Shaping a nanobody against a helical surface of a staphylococcal protein

The surface we are looking at is a stretch of helices on a cytosolic protein from Staphylococcus. Leucines, isoleucines, a methionine and aromatic rings lie among charged and polar side chains, and a nanobody covers the patch with all three of its binding loops, CDR1, CDR2 and CDR3. Every structure and outcome here is a computational prediction, and none comes from an assay.

Here is the target: MFTGYKKISDLETAYDEERRKLNDKLEQLQEIKHQIKLDCEYSYDCFLYLKNKMDYSQESNVKMTHIINEFNDEMTQRIKNEEMKIERSKDELKREYLKEIEKMGGRE

And here is the starting nanobody: QLQLVESGGGLVQAGGSMRLSCAASGTVTILLMGWHRQAPGKQRELVAKIGRASAVYDDSVKGRFTISRDNTKNTVYLQMNSLKVEDTAVYYCAALVLDDGVSEYWGQGTQVTVSS

The predicted pose of the binder on its target:
């Protein structure tokens, strides 16, 4: 990824740009995580309102709560897995960068 | 792969109303959709966003704008009321998808011009 640069400053700029792209993806995942939390809170609030105004069966009550929790757990795990992939990519990006810096002998 | 197509922009007098629509093409489940705007000489800023159900608004548009979403059509709407000259901008639809990784998609933008 970082081969072919003549100046260290150009190599640093390229590294910073690729790292920024990975950090942008982490921010996007945090945005999704937050929105999922809001959606789940909204769903629970709507469910509690309807339970209070209507005669819901105990079976329906358990089933609805289960659906919300299963969605939240699945999305939480998927987001965690993606965050881990991005962190590993950042580690590899840094290793590749440092390798190229060493090859260039720190010129410029 | 996802395409976002905006519609509904144009010219309106201050105090008026306008409705923007954004249709997403494809079969991908979209977790977050929203509207951003960019006025001349300014950075693009969030206007409103909506998950599967819950909406979040920028303070400058609360009470005037309403975002809604039809998940069966993958379409998001922005109802803009009590428009001000300061609302003049290019409005962009955006979507976040979590599939094999996270992806961000943007529409081409639609011009909204509010005249005094």
């Amino acid at each position: 990824m970082f081969t072919g640069y003549k100046k260290i400053s150009d190599l640093e700029t390229a590294y910073d740009e690729e790292r920024r792209k990975l950090n942008d993806k982490l921010e996007q995942l945090q945005e999704i995580k937050h929105q999922i939390k809001l959606d789940c809170e909204y769903s629970y609030d709507c469910f509690l309102y309807l339970k209070n105004k209507m005669d819901y069966s105990q079976e329906s009550n358990v089933k609805m709560t289960h659906i919300i929790n299963e969605f939240n757990d699945e999305m939480t795990q998927r987001i965690k897995n993606e965050e881990m992939k991005i962190e590993r990519s950042k580690d590899e990006l840094k290793r590749e960068y440092l390798k190229e810096i060493e090859k260039m002998g720190g010129r410029e | 792969q996802l395409q976002l197509v905006e519609s509904g922009g144009g010219l309106v007098q201050a105090g008026g109303s306008m409705r923007l629509s954004c249709a997403a093409s494809g079969t991908v489940t979209i977790l977050l959709m929203g509207w951003h705007r960019q006025a001349p000489g300014k950075q693009r800023e969030l206007v409103a966003k909506i998950g599967r159900a819950s909406a979040v608004y920028d303070d400058s548009v609360k009470g005037r704008f309403t975002i809604s979403r039809d998940n069966t059509k993958n379409t998001v709407y922005l109802q803009m009321n009590s428009l001000k000259v300061e609302d003049t901008a290019v409005y962009y639809c955006a979507a976040l998808v979590l599939d094999d990784g996270v992806s961000e998609y943007w529409g081409q933008g639609t011009q909204v011009t509010v005249s005094s």

Numbering runs sequentially along each chain and follows no antibody scheme. Every swap is in the binder, and each round is compared with the baseline, the best design so far.

We begin with glycine 51 to phenylalanine, which gives a far weaker predicted binder than the baseline. Gly51, in CDR2, only grazes the target's Gln35 and Asp39, and with the ring added the binder has no reliable placement. The loop probably lies too close to the helix to admit such bulk. Glycine stays.

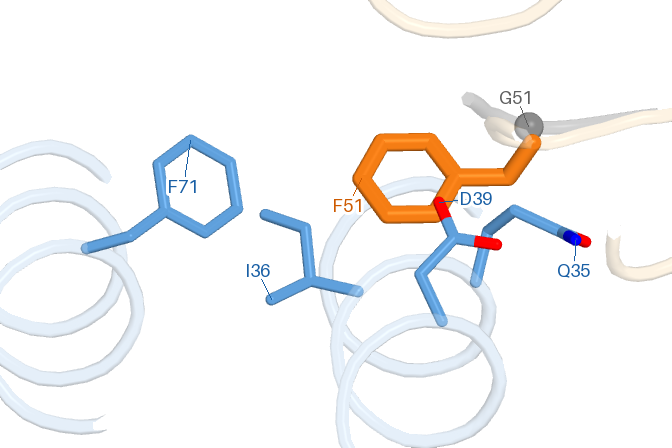
Glycine 51 to phenylalanine, overlaid on the earlier pose, with the old side chain in gray, the new in orange, and target Gln35, Ile36, Asp39 and Phe71 in blue. The close-ups each come from a single predicted structure, whose polar contacts are dashed; a bond that most other predictions lack is treated as absent in the text.

Next is leucine 96 to asparagine, and this variant is predicted to bind much less strongly. Leu96, in CDR3, rests against the target's Gln28, Glu31 and Ile32, whereas the variant finds no convincing position. Asparagine is similar in size but polar, so the likely loss is greasy contact. We keep leucine.

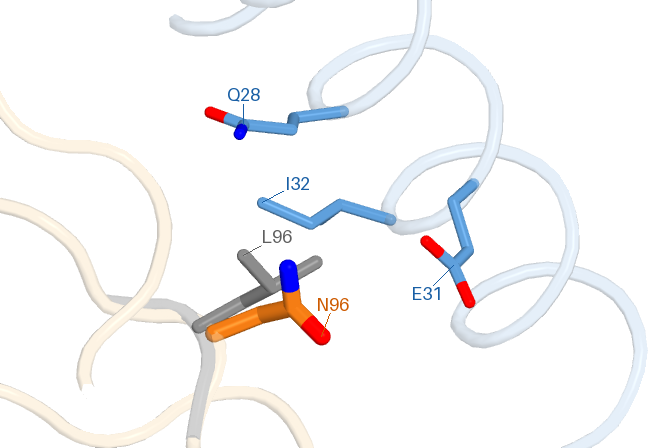
Leucine 96 to asparagine, overlaid on the earlier pose, with target Gln28, Glu31 and Ile32.

Swapping lysine 49 to tyrosine in CDR2 strongly disfavors binding in the model. Lys49 forms a salt bridge with the target's Glu31. Neutral tyrosine cannot supply that charge pairing, which may be why the variant's placement becomes uncertain. The baseline stands.

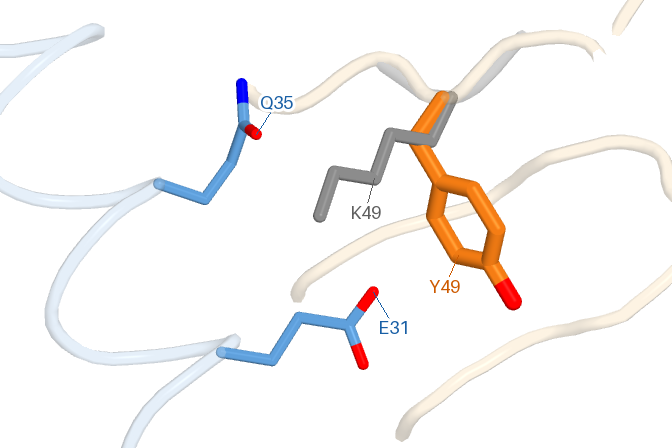
Lysine 49 to tyrosine, overlaid on the earlier pose, with target Glu31 and Gln35.

With valine 102 to leucine, the modelled interface binds worse. Val102, in CDR3, hydrogen bonds through its backbone to the target's Lys25 and nestles against Lys25 and Leu29. The variant cannot be placed with confidence. Leucine is also hydrophobic, so shape seems to matter, with the short, branched valine fitting better. Valine stays.

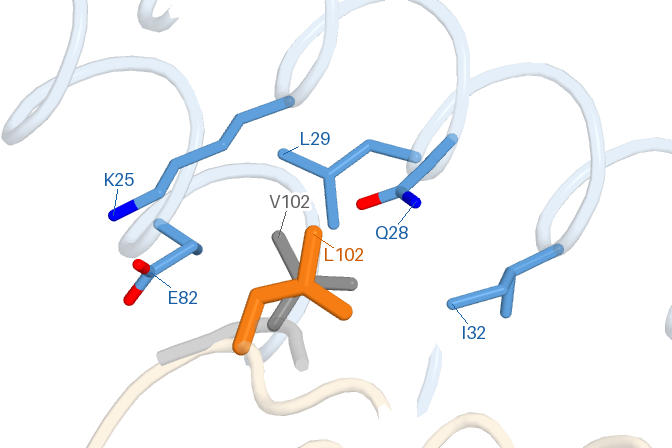
Valine 102 to leucine, with target Lys25, Gln28, Leu29, Ile32 and Glu82.

In this model, glycine 51 to leucine appears to leave the nanobody worse at binding. The light touch on the target's Gln35 and Asp39 gives way to an unsettled pose. The penalty is smaller than with phenylalanine, but both swaps suggest a shortage of room, or a backbone shape that suits glycine. We retain Gly51.

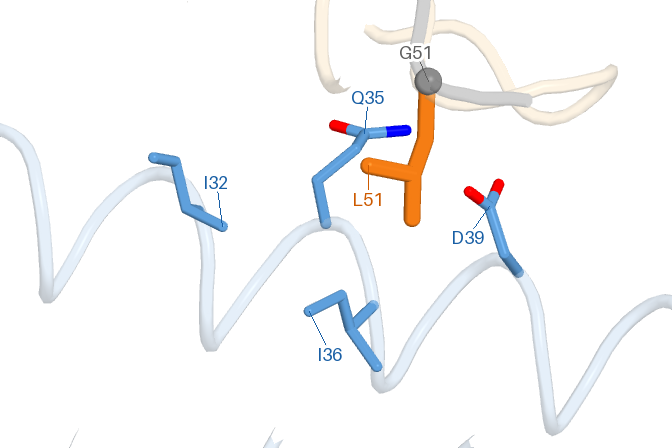
Glycine 51 to leucine, overlaid on the earlier pose, with target Ile32, Gln35, Ile36 and Asp39.

Now take alanine 53 to valine, where the predicted consequence is stronger binding. Ala53, in CDR2, makes a backbone hydrogen bond to the target's Asp39 and leans on Tyr42. Valine keeps both and also presses against Asp39. Its extra methyl groups plausibly fill spare space along the helix. This becomes the baseline.

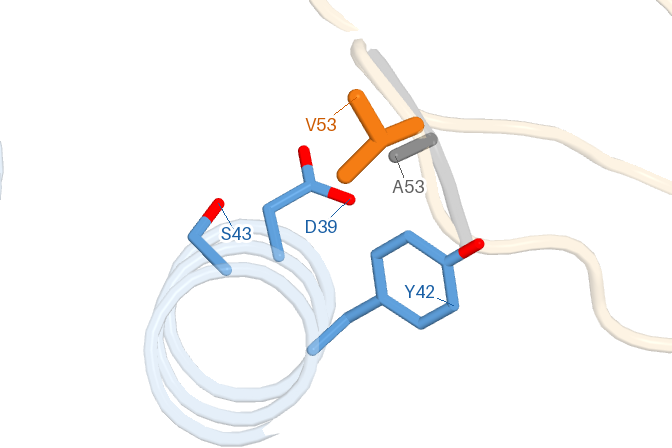
Alanine 53 to valine, with target Asp39, Tyr42 and Ser43.

The next round combines lysine 49 to asparagine, valine 53 to lysine and valine 102 to phenylalanine, giving a far weaker predicted binder. No dependable pose emerges. The swaps remove the charge that pairs with the target's Glu31 and replace the compact side chains beside its Tyr42 and Leu29. Any of these could contribute, and none is kept.

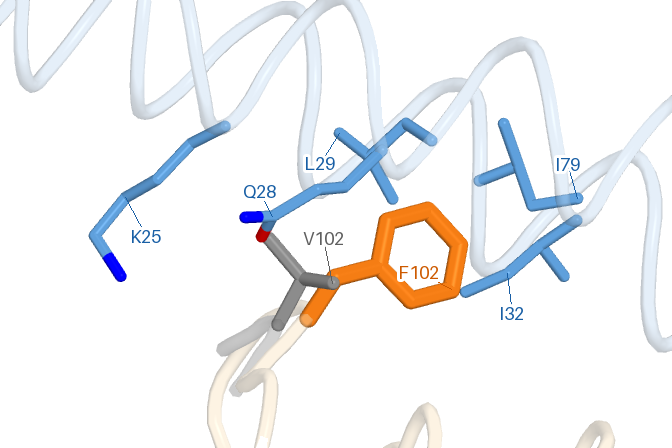
Valine 102 to phenylalanine, overlaid on the earlier pose, with target Lys25, Gln28, Leu29, Ile32 and Ile79.

The serine 54 to alanine variant seems, by prediction, to bind more strongly than the baseline. In CDR2, the hydroxyl of Ser54 hydrogen bonds to the target's Asp39 and to the backbone of its Leu38. Alanine gives those up, yet keeps its own backbone bonds to Gln35 and Asp39 and its packing against Leu38 and Asp39. A hydroxyl must shed water to enter an interface, and perhaps its bonds here do not repay that cost. Ala54 joins Val53 in the baseline.

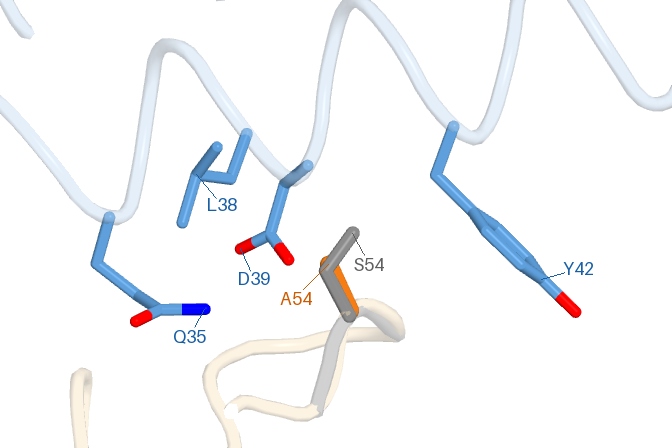
Serine 54 to alanine, with target Gln35, Leu38, Asp39 and Tyr42.

Together, arginine 52 to lysine, leucine 96 to tryptophan and glycine 101 to serine strongly disfavor predicted binding. In the baseline, Arg52 of CDR2 bonds through its backbone to the target's Asp39, and Gly101 of CDR3 brushes the target's Glu82. The variant has no clear docking position. Tryptophan may be too large for leucine's place against the target's Ile32, but this round cannot separate the swaps. All are dropped.

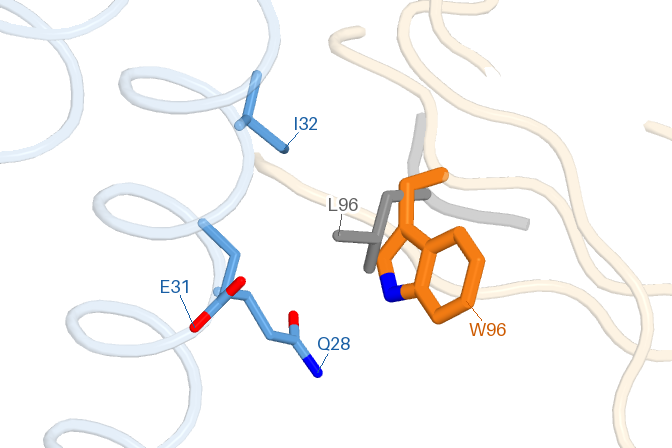
Leucine 96 to tryptophan, with target Gln28, Glu31 and Ile32.

For alanine 54 to glycine, the computed interface binds far worse. Ala54 sits against the target's Leu38 and Asp39, and without its methyl group the binder loses its defined pose. Glycine probably both removes packing and loosens a backbone that has to bond to the target's Gln35 and Asp39. Alanine stays.

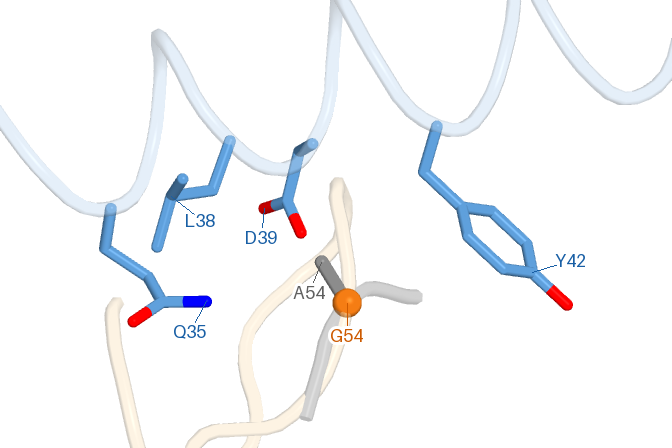
Alanine 54 to glycine, overlaid on the earlier pose, with target Gln35, Leu38, Asp39 and Tyr42.

In the model, aspartate 100 to tyrosine leaves the nanobody worse at binding. Asp100, in CDR3, lies near the like charge of the target's Glu82, but in this baseline it also forms a salt bridge with the target's Lys85. Tyrosine makes no lasting contact at all. The bridge may be worth more than relief from the repulsion, and aspartate remains.

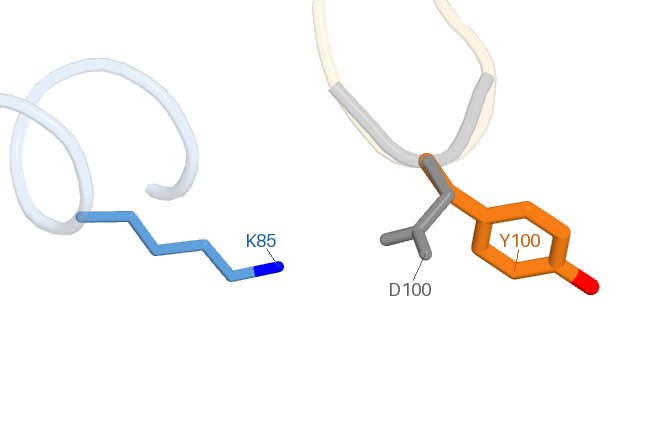
Aspartate 100 to tyrosine, with target Lys85.

Then come valine 53 to histidine, leucine 98 to arginine and valine 102 to glutamine, and the predicted consequence is greatly weakened binding. Leu98, in CDR3, makes a backbone bond to the target's Arg78 and lies against its Glu82. Every swap here turns a hydrophobic contact residue polar or charged, which could explain why no trustworthy pose remains, though we cannot apportion the loss. The baseline is unchanged.

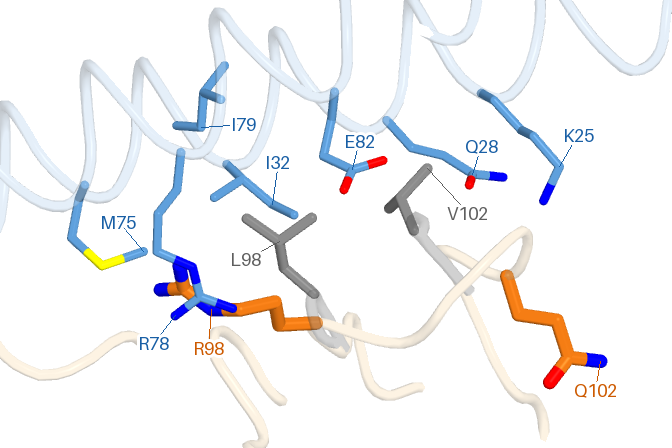
Leucine 98 to arginine and valine 102 to glutamine, overlaid on the earlier pose, with target Lys25, Gln28, Ile32, Met75, Arg78, Ile79 and Glu82.

A nanobody with leucine 98 to aspartate, glycine 101 to glutamate and valine 102 to histidine is a far weaker predicted binder. Its placement is unresolved, so we reason from the old contacts. The new acids replace residues that touch the target's Glu82, inviting repulsion, while histidine may fit poorly against its Lys25 and Leu29. Neither idea is tested alone, and we discard the set.

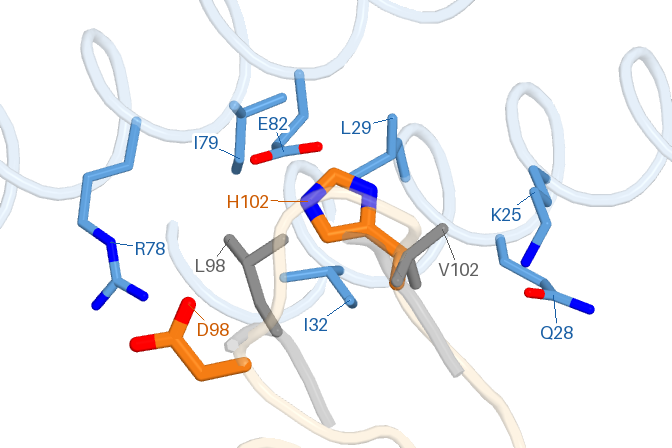
Valine 102 to histidine and leucine 98 to aspartate, overlaid on the earlier pose, with target Lys25, Gln28, Leu29, Ile32, Arg78, Ile79 and Glu82.

The valine 53 to phenylalanine variant is expected to bind about as strongly as the baseline. Like valine, phenylalanine keeps the backbone bond to the target's Asp39 and contacts Asp39 and Tyr42. There seems to be room for a ring here, but little extra for it to grip. We stay with valine.

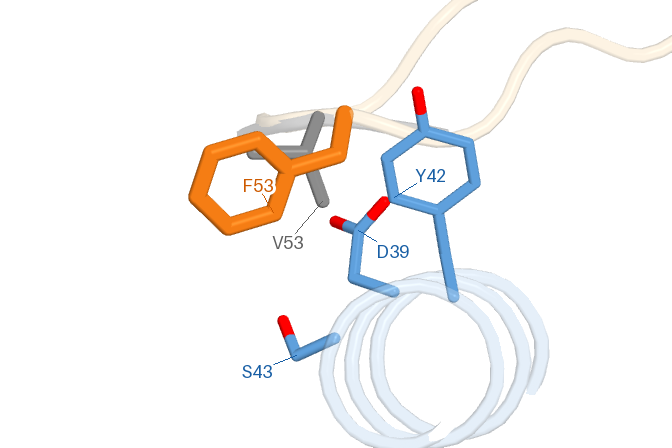
Valine 53 to phenylalanine, with target Asp39, Tyr42 and Ser43.

In CDR1, leucine 32 to arginine strongly disfavors modelled binding. The binder's Leu32 lies against the target's Glu31 and Gln35, which might look like good partners for arginine, yet the variant settles into no firm pose. Leucine probably uses the carbon stems of those polar side chains, in a space ill suited to a long, charged group. Leucine stays.

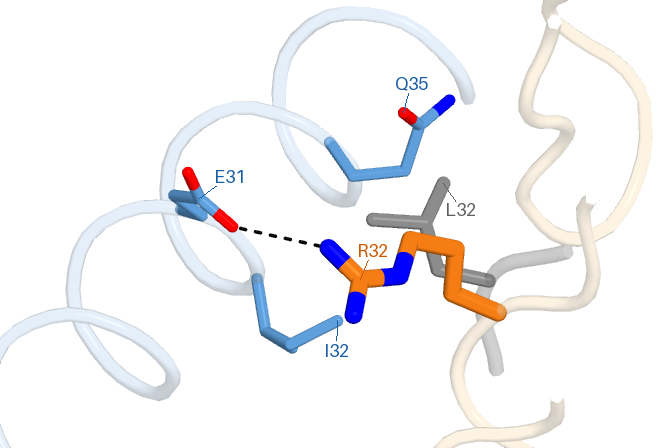
Leucine 32 to arginine, with target Glu31, Ile32 and Gln35.

With alanine 54 to arginine, the predicted interface binds worse. Arginine preserves the backbone bonds to the target's Gln35 and Asp39 and the packing against Leu38 and Asp39, and it even reaches Tyr42. The contacts therefore do not explain the loss, although confining a long, charged side chain may carry a cost. We keep alanine.

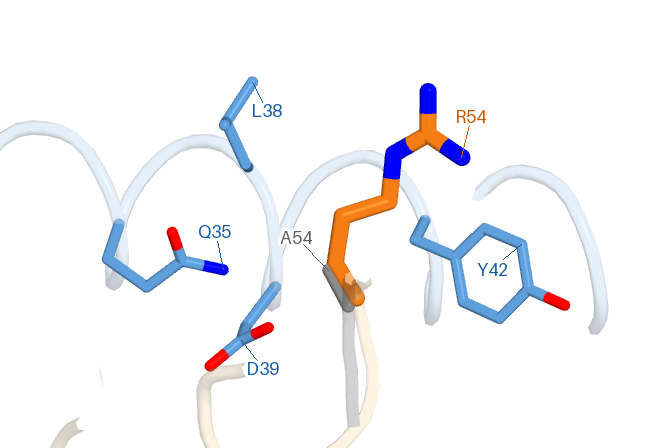
Alanine 54 to arginine, with target Gln35, Leu38, Asp39 and Tyr42.

In this model, lysine 49 to glutamate appears to leave the nanobody far worse at binding. The salt bridge to the target's Glu31 is gone and the binder adopts a different pose, where Glu49 touches the target's Leu48 and pairs with the target's Lys51. Repulsion from Glu31 plausibly disfavors the original arrangement. As with tyrosine, the result points to a need for positive charge, and the binder keeps Lys49.

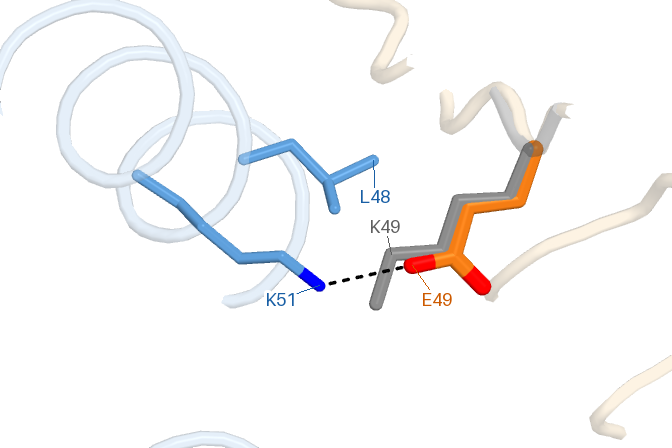
Lysine 49 to glutamate, with the old binder overlaid on the new pose beside target Leu48 and Lys51.

Now we combine leucine 31 to methionine, arginine 52 to tyrosine and glutamate 104 to arginine, and the predicted consequence is stronger binding. In CDR1, Met31 keeps leucine's contacts with the target's Ile32 and Met75 and adds Ile36. In CDR2, Tyr52 retains the backbone bond to the target's Asp39 and gains contact with its Phe71. In CDR3, Arg104 trades packing against the target's Gln28 for a salt bridge with Glu31, while the binder's Val102 picks up contact with Gln28. Fuller hydrophobic coverage and better charge pairing could both help, but no swap can claim the credit alone. All three enter the baseline.

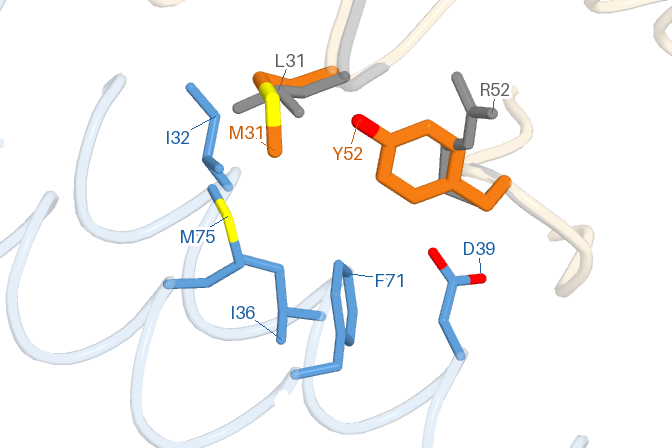
Leucine 31 to methionine and arginine 52 to tyrosine, with target Ile32, Ile36, Asp39, Phe71 and Met75.

A nanobody with alanine 54 to glutamine, leucine 98 to tyrosine and valine 102 to tryptophan is a far weaker predicted binder. The old side chains lie against the target, Ala54 by its Leu38, Leu98 by its Arg78 and Val102 by its Leu29. Each replacement is larger, and the variant has no secure placement. Crowding is a reasonable guess, though we cannot say where. None is carried forward.

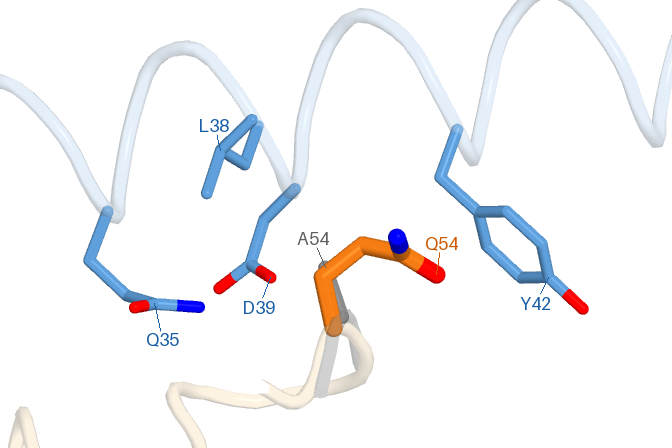
Alanine 54 to glutamine, with target Gln35, Leu38, Asp39 and Tyr42.

The best design overall thus carries leucine 31 to methionine, arginine 52 to tyrosine, alanine 53 to valine, serine 54 to alanine and glutamate 104 to arginine. It is predicted to bind far better than the start, with moderate confidence in the modelled interface.

Here is its sequence: QLQLVESGGGLVQAGGSMRLSCAASGTVTIMLMGWHRQAPGKQRELVAKIGYVAAVYDDSVKGRFTISRDNTKNTVYLQMNSLKVEDTAVYYCAALVLDDGVSRYWGQGTQVTVSS

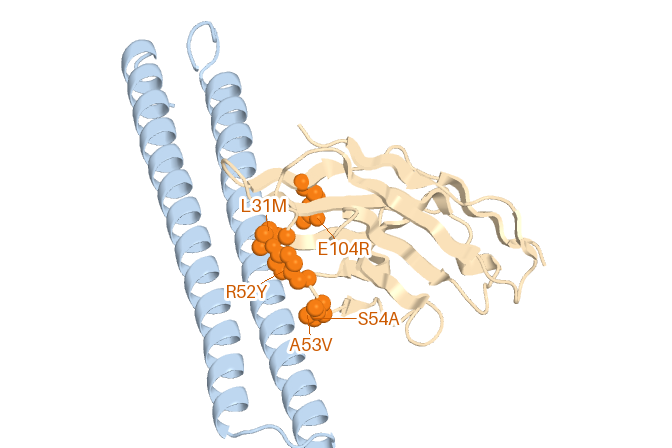
The whole final complex, with the target in pale blue, the binder in pale orange and the side chains that differ from the start as orange spheres.

So what does this target want from a binder? The predictions favor a CDR2 lying close along the helix, with the backbone of binder positions 52 to 54 bonded to the target's Asp39, and position 54 also to Gln35. They favor glycine at 51, alanine at 54, and a hydrophobic side chain larger than alanine at 53, where valine is enough. They also favor lysine at 49, facing the target's Glu31.

Around that loop, they favor aliphatic side chains on the binder: leucine at 32 and 96 and compact valine at 102. Leu98 belongs to this interface too, though it is never changed alone. The binder's Met31, Tyr52 and Arg104 are favored as a set, reaching the target's Ile36, Phe71 and Glu31 respectively. Aspartate is preferred to tyrosine at binder position 100, although it is not among the final design's main contacts.

The predictions argue against bulk at binder position 51, either stripping the side chain at 54 or greatly lengthening it, and enlarging the one at 102. They also argue against losing or reversing the charge at 49, and against trading the leucines at 32 and 96 for charged or polar residues, even where the neighboring target residues look polar.